Reading the interface between a minibinder and a bacterial HD domain protein

The binder covers a mixed surface on its target, a bacterial HD domain-containing protein. On one side, helices present hydrophobic side chains among histidine, asparagine and aspartate. On the other, loops and neighbouring helices offer exposed backbone, a tyrosine and several charged groups.

The target sequence is: MNEKHAKLIAAMVRYDKGDAKRIQHFLKVHDLAATIGKLEKLNKDTQFILETAAIVHDIGIHVSEQKYGSSSGKYQEIEGPTEAQKLMEELGGYTEEQIGRVKYLIGHHHTYKNIEGMDYQILVEADFLVNIYEDEIKKDAVEHVKSNIFKTESGKQLLTDMYIEELF

The starting 75-residue minibinder is: QNLEKLNEPQLWEVFLDGLEAVDEHGVDVYAVMREARRAAREFRRMGNRGMAAFVDIYLWLLSRVRRRIRGNDSQ

The predicted pose of the binder on its target:
């Protein structure tokens, strides 16, 4: 694991302290995103941005609740990128380009129209792989996720092995 | 409103447009979900469980958009 990512994970665990469900969610998304990125042979810079975005992708949730109570998720979309930037700047060692791309990814990772870039696509796939289990999405529906949302061969194989194929 | 007459690529395009309409143009998410539930029921009645399951993905995506525009569903 990259040392910057180890530090970022520790900072995110502290940021989300007490919310074990959310902590386990982003750990799983990061592990699956990193795995798909490596298997798809992403270049080093794209892999780094993907993994960074996966770790922080849900960061805005607690700030929105803190500032606005049970406030609109629209504030989460605004606050998430800002909170990610603050955390990354506090830790240091990230370029402006890296911060900018991470902010873009986390502000858009729930949008499935006009997905641009392999970092964006893989983040979407990794988030789905985790949410299928957490939200108990049925196997018949997972087939449609595979055919309409997944594009990488590695992501499709993971999806198939995790949710479609069965051992006898 | 004849979602049950569409093939899979056509239905996916409707899903993407519906998500955008709710998320960006203020279309009522509950009305869109109600139509999707009707279509899922019609697919099930016709014996097309695969396409009904596809509509269930749309409903799931709509519920995530609803949480973003209506507030955090953190319980």
């Amino acid at each position: 694991m990259n040392e910057k990512h180890a530090k970022l994970i520790a900072a995110m665990v502290r940021y989300d302290k007490g919310d074990a469900k959310r902590i386990q969610h982003f750990l799983k998304v990061h592990d699956l995103a990193a795995t798909i990125g490596k298997l798809e042979k992403l270049n080093k810079d794209t892999q780094f941005i993907l993994e960074t975005a996966a770790i922080v992708h849900d960061i805005g949730i607690h700030v929105s609740e803190q500032k606005y109570g049970s406030s609109s998720g629209k504030y989460q979309e605004i606050e998430g990128p800002t909170e990610a930037q603050k955390l990354m700047e506090e830790l240091g060692g990230y370029t402006e380009e890296q911060i900018g791309r991470v902010k873009y990814l986390i502000g858009h990772h729930h949008t499935y129209k006009n997905i641009e870039g392999m970092d964006y696509q893989i983040l979407v796939e990794a988030d789905f792989l985790v949410n299928i289990y957490e939200d108990e999405i049925k196997k018949d529906a997972v087939e449609h996720v595979k055919s309409n949302i997944f594009k990488t061969e590695s992501g499709k194989q993971l999806l198939t092995d995790m949710y479609i194929e069965e051992l006898f | 409103q004849n979602l049950e007459k569409l093939n899979e690529p056509q239905l996916w395009e409707v899903f993407l447009d519906g998500l955008e309409a709710v998320d960006e143009h203020g279309v009522d998410v509950y009305a869109v979900m109600r139509e999707a539930r009707r279509a899922a029921r019609e697919f099930r009645r016709m014996g097309n469980r695969g396409m009904a399951a596809f509509v269930d993905i749309y409903l799931w995506l709509l519920s995530r958009v609803r949480r973003r525009i209506r507030g955090n569903d953190s319980q």

All structures and binding effects here are computed predictions, not experimental findings.

At the start, the binder's first helix rests Trp12 on target Asn148 and Ile149, and Leu16 on target Tyr112. Its third helix lays Phe54, Ile57, Trp60 and Leu61 across the target's helical patch. Each round compares a variant with the incumbent, the best design so far, and substitutions carry forward only when their variant replaces it.

Round 1 puts tryptophan in place of Glu8, arginine in place of Trp60 and valine in place of Asn72, and the variant is predicted to associate far less readily than the incumbent. Glu8 had hydrogen-bonded to target His144 and Asn148, and Asn72 had touched target Glu65. Trp60 had covered target Phe128, Asn131 and Ile137 while hydrogen-bonding to Asp135. Losing that broad ring is plausibly costly, but the variant cannot be placed reliably, and no substitution is tested alone.

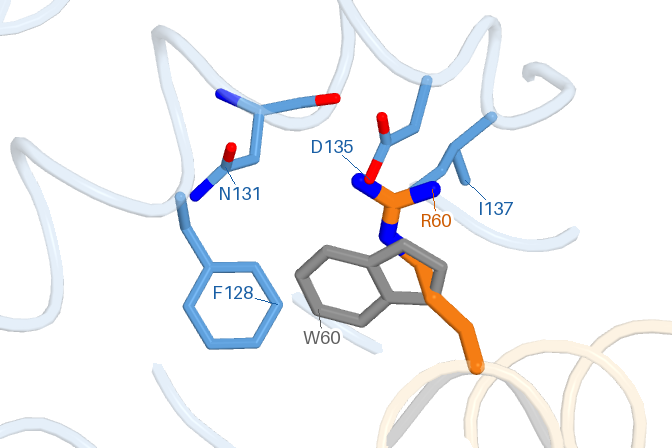
Arginine (orange) in place of Trp60 (gray), overlaid on the earlier design's pose, with target Phe128, Asn131, Asp135 and Ile137 in blue. Throughout, dashed lines are the polar contacts of just the one model drawn; the text counts only contacts that most of the models share.

In round 2, given phenylalanine in place of Leu16, glutamine in place of Asp17 and isoleucine in place of Phe54, the binder is expected to bind far worse. The original residues supply, respectively, packing on target Tyr112, a salt bridge to Lys113, and packing on His144 and Asn148. Glutamine cannot keep the charge pairing, but with no dependable model of this complex, the cause stays open.

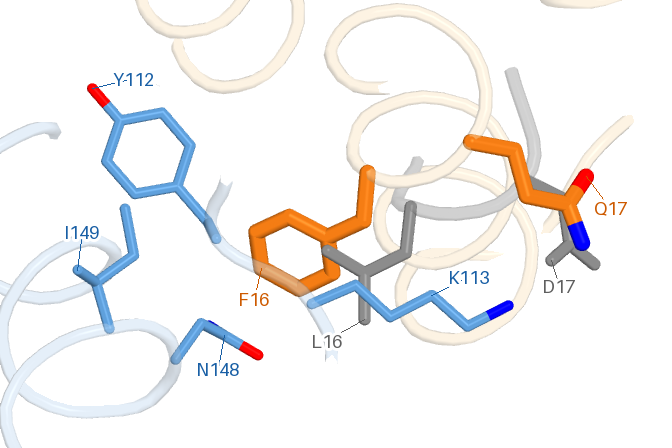
Phenylalanine and glutamine in place of Leu16 and Asp17, with target Tyr112, Lys113, Asn148 and Ile149.

The round 3 variant, with methionine in place of Ile57, is predicted to bind far better and becomes the incumbent. Isoleucine lies against target Ala141 and Val145, whereas methionine keeps Val145 and reaches His144. Its longer, unbranched chain probably follows this surface more closely, and methionine also generally suits a helix well.

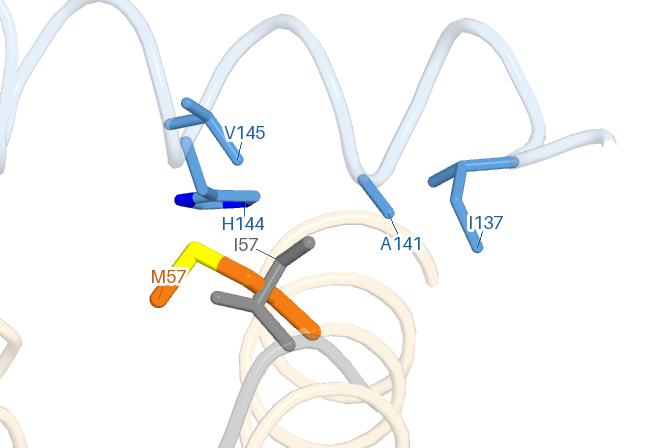
Methionine in place of Ile57, with target Ile137, Ala141, His144 and Val145.

In round 4, asparagine in place of Asp23 is predicted to be detrimental to binding relative to the incumbent. Asp23 sits near the like-charged target Glu77, while the neutral asparagine only grazes target Lys74 and His110. Relieving a repulsion would ordinarily help, so the contacts do not explain this result.

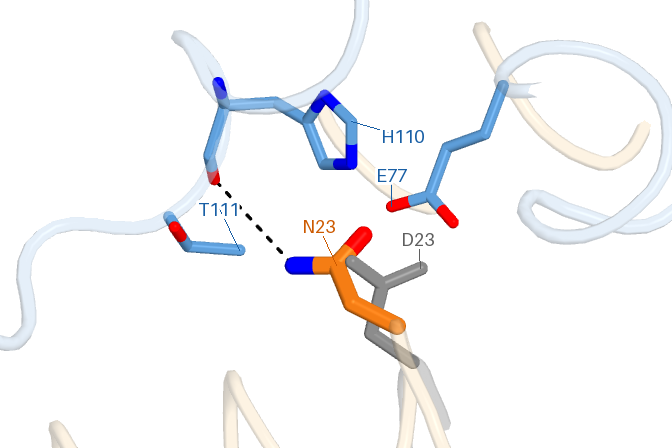
Asparagine in place of Asp23, with target Glu77, His110 and Thr111.

Applied in round 5, serine in place of Gly50 is predicted to benefit binding, and it is carried forward. The backbone here already hydrogen-bonds to target His144. Serine keeps that bond and adds one through its hydroxyl, which plausibly steadies the histidine with little extra bulk. Elsewhere, binder Arg68 gains contact with target Gln76.

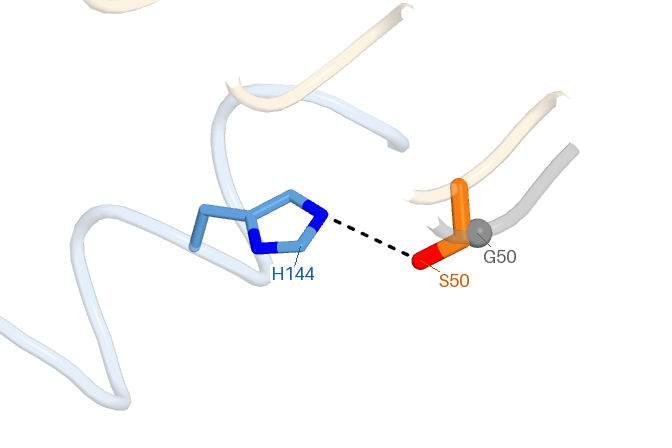
Serine in place of Gly50, with target His144.

Round 6 puts arginine in place of Ala40, asparagine in place of Ser50 and tyrosine in place of Met57, and the variant is modelled as associating far less readily. Ala40, on the second helix, has no lasting target contact, but Ser50 and Met57 both engage target His144. Larger side chains may crowd that spot, although no trustworthy pose emerges to check this.

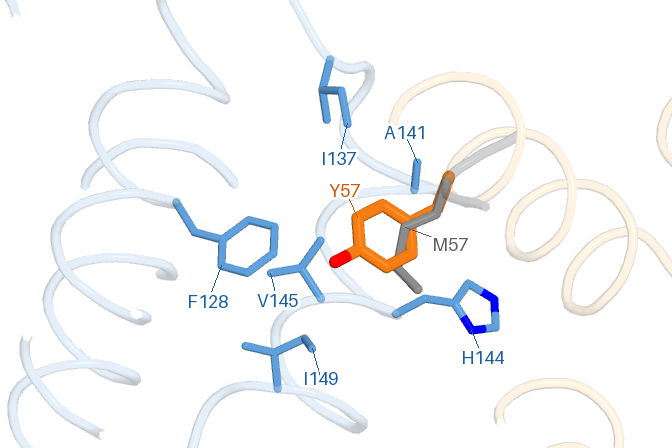
Tyrosine in place of Met57, with target Phe128, Ile137, His144 and Val145 among the residues shown.

In round 7, given lysine in place of Ala53, valine in place of Arg64 and alanine in place of Arg70, the binder is expected to bind far worse. Lysine touches target Asp140 as alanine did, but nearby binder Ser50 loses its side-chain bond to target His144. Valine gives up the hydrogen bond to target Asn131 and the salt bridge to Asp135 that Arg64 makes in the incumbent. Position 70 is peripheral either way. This round alone cannot separate the effects.

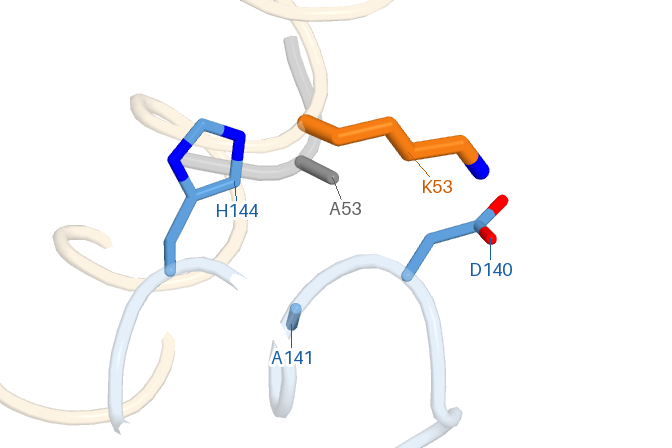
Lysine in place of Ala53, with target Asp140, Ala141 and His144.

The round 8 variant, with lysine in place of Arg67, is predicted to bind about as well, so the incumbent stays. Arginine forms a salt bridge with target Asp135, while lysine finds no steady partner. The bridge appears dispensable, perhaps because binder Trp60 and Arg64 also engage that aspartate.

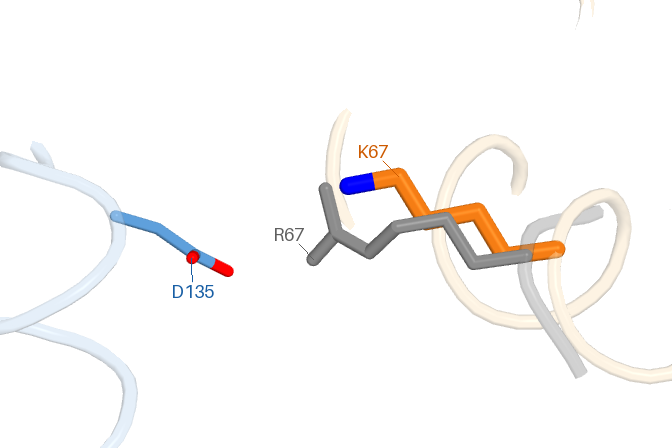
Lysine in place of Arg67, with target Asp135.

In round 9, arginine in place of Glu24, leucine in place of Ala39 and glutamate in place of Arg70 are together predicted to benefit binding, and all three enter the incumbent. Glu24 only brushes target Lys74, whereas arginine pairs with target Glu77 and hydrogen-bonds to Thr111 and the backbones of Gly73 and Gly107. Binder Asp23 also trades its closeness to target Glu77 for a bond to the Gly73 backbone. Leu39 makes no steady contact, and Glu70 scarcely reaches target Gly69. Arg24 is the most visible change, but contacts alone cannot assign it the credit.

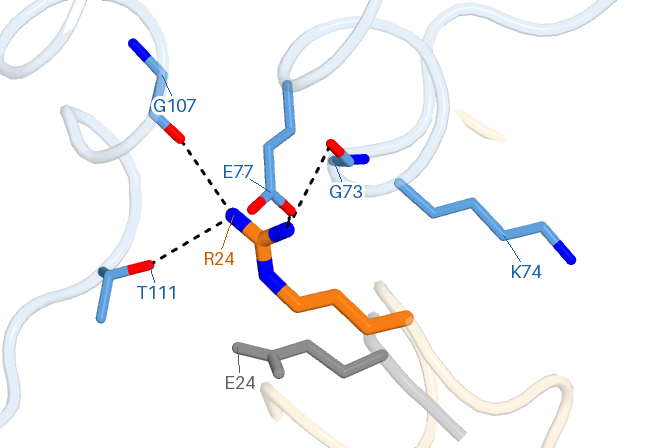
Arginine in place of Glu24, with target Gly73, Lys74, Glu77, Gly107 and Thr111.

Applied in round 10, asparagine in place of Phe54 is predicted to be neutral for binding and is not kept. Both residues lie against target His144, and asparagine replaces ring packing on target Asn148 with a hydrogen bond. Binder Glu8 loses its own bond to Asn148, while Trp12 gains contact with target Tyr112. These exchanges seem to balance.

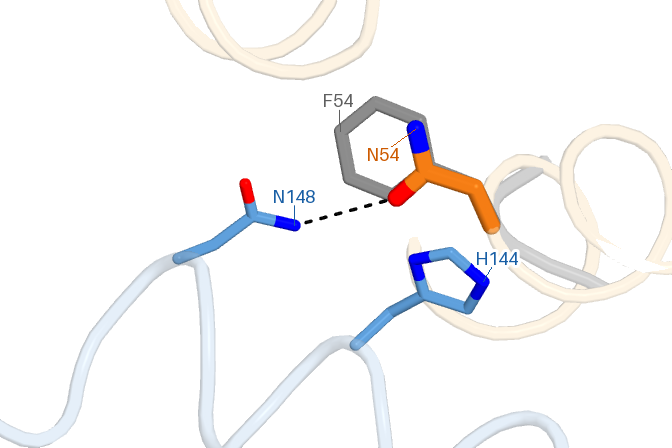
Asparagine in place of Phe54, with target His144 and Asn148.

Round 11 puts valine in place of Arg64, and the variant is predicted to associate about as readily as the incumbent, which stays. The bonds to target Asn131 and Asp135 disappear, while binder Arg68 gains a bond to target His110 and binder Asp73 meets target Ile61 and Glu65. Valine's tolerance here shifts suspicion for round 7 toward Lys53, since position 70 is peripheral, though the two backgrounds differ.

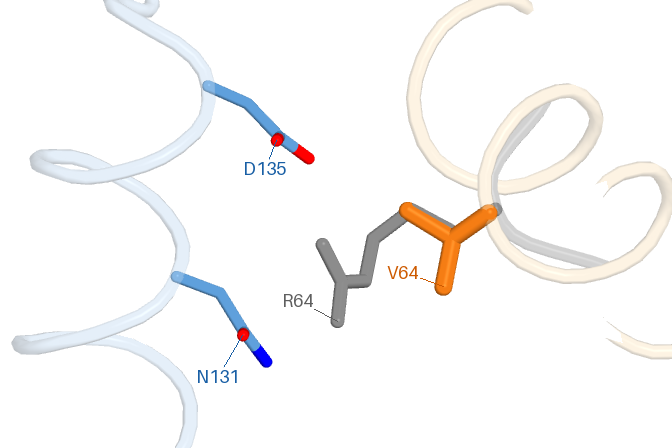
Valine in place of Arg64, with target Asn131 and Asp135.

In round 12, given tyrosine in place of Glu8, asparagine in place of Asp17 and proline in place of Phe54, the binder is expected to bind far worse. Tyrosine keeps a bond to target Asn148 but drops those to His144 and Ser147, and asparagine forfeits the salt bridge to target Lys113. Proline still touches His144, yet binder Ser50 loses its bonds to that histidine. Lacking a backbone amide hydrogen, proline may distort the third helix, but its share of the loss is unknown.

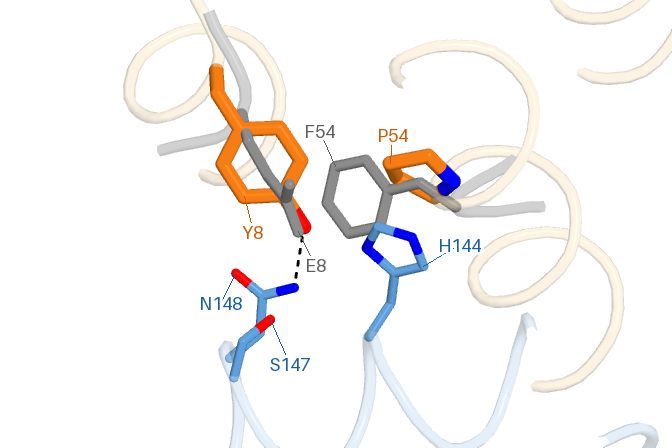
Tyrosine and proline in place of Glu8 and Phe54, with target His144, Ser147 and Asn148.

The round 13 variant, with alanine in place of Arg24, is predicted to bind about as well, and the incumbent stands. Arginine's whole polar network gives way to a glancing contact with target Lys74, so an impressive set of bonds can apparently be worth little. The round 9 gain may instead reflect removing Glu24's negative charge from the region of target Glu77, or the two accompanying substitutions.

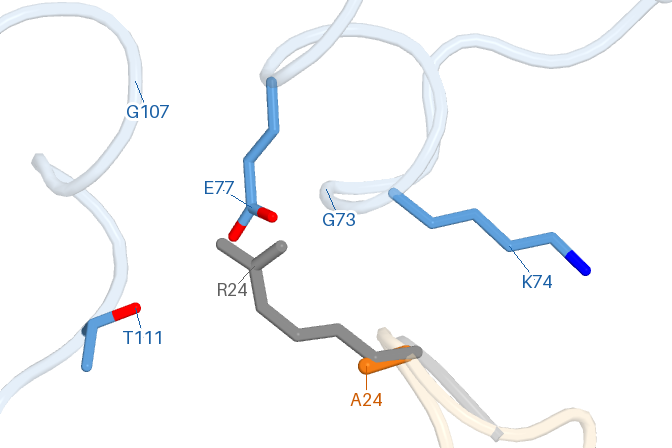
Alanine in place of Arg24, with target Gly73, Lys74, Glu77, Gly107 and Thr111.

In round 14, glutamate in place of Asp23 is computed to be neutral for binding and is not adopted. It retains the bond to the target Gly73 backbone and adds packing on Ser72 and Gly73, while binder Arg24 loses some contacts. This position seems to accept either length of acidic side chain.

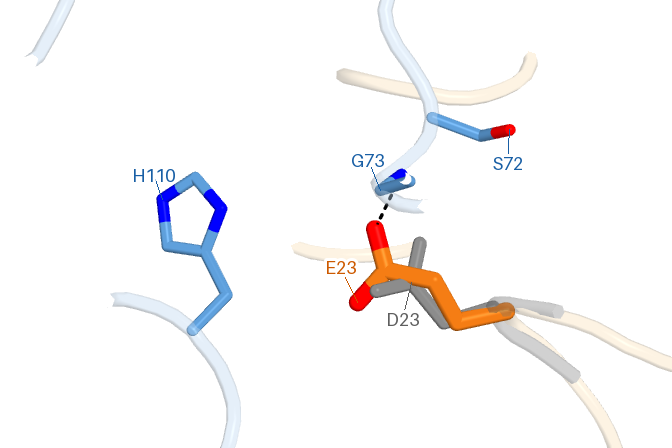
Glutamate in place of Asp23, with target Ser72, Gly73 and His110.

Applied together in round 15, tyrosine in place of Glu8, leucine in place of Glu13 and phenylalanine in place of Asp23 are predicted to be highly detrimental to binding. Tyrosine leans on target His144 without glutamate's hydrogen bonds, and leucine loses a faint contact with target Lys113. Phenylalanine spreads over target Gly73, Glu77, His110 and Thr111 but cannot bond to the Gly73 backbone. The added packing seemingly fails to repay the lost polar contacts, though no single substitution can be blamed.

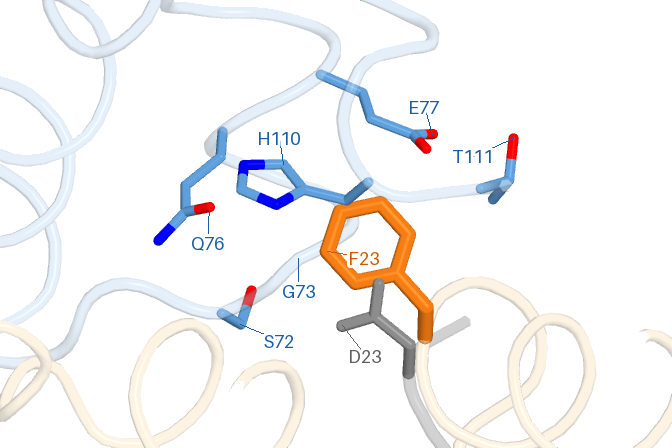
Phenylalanine in place of Asp23, with target Ser72, Gly73, Gln76, Glu77, His110 and Thr111.

Round 16 puts leucine in place of Asp23, and the variant is predicted to associate less readily than the incumbent. Leucine loses the bond to target Gly73 and only skims Glu77 and His110. Binder Arg24 and Arg68 also lose backbone partners at target Gly107 and Ser71, respectively. A hydrophobic side chain seems poorly matched to this polar edge.

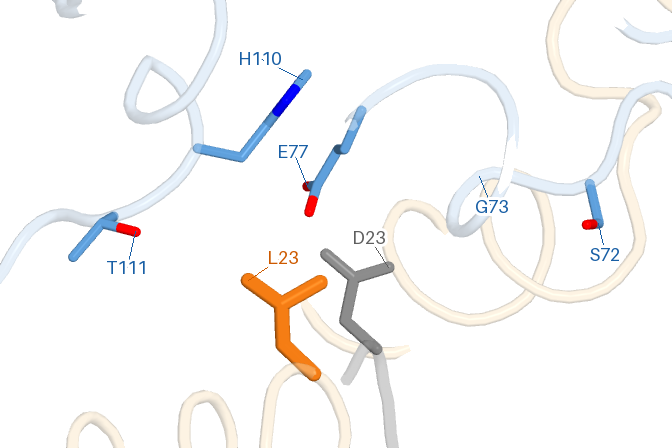
Leucine in place of Asp23, with target Ser72, Gly73, Glu77, His110 and Thr111.

The best design overall is the round 9 variant, which carries Arg24, Leu39, Ser50, Met57 and Glu70. It is predicted to bind far better than the start, with a confidently modelled interface.

Its sequence is: QNLEKLNEPQLWEVFLDGLEAVDRHGVDVYAVMREARRLAREFRRMGNRSMAAFVDMYLWLLSRVRRRIEGNDSQ

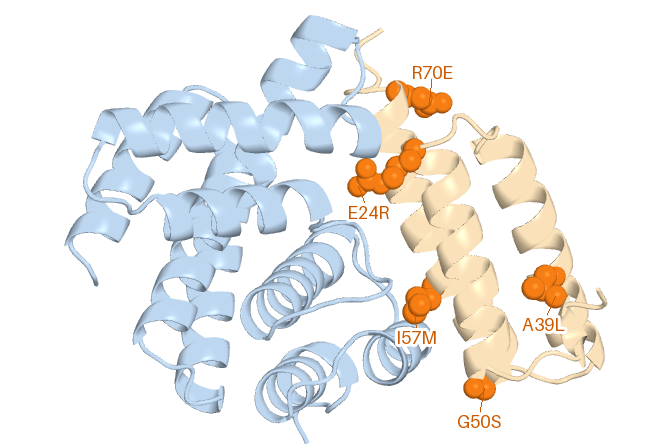
The final complex, with the target pale blue, the binder pale orange and side chains that differ from the start as orange spheres.

For this target, the predictions favor a close fit around its His144 and Val145. The clearest evidence supports a flexible, hydrophobic methionine at binder position 57 and a small, hydrogen-bonding serine at 50. They also favor an acid at 23, where glutamate matches aspartate while asparagine and leucine fall short. Binder Trp12, Leu16, Trp60 and Leu61 supply the surrounding packing, and Glu8 and Asp17 supply polar anchors, although none of these is tested alone.

There is more freedom at binder positions 24, 54, 64 and 67, which individually accept alanine, asparagine, valine and lysine, respectively. On the weaker evidence of combined substitutions, the predictions favor avoiding aromatic residues at 8, lysine at 53, proline at 54, tyrosine at 57 and arginine at 60.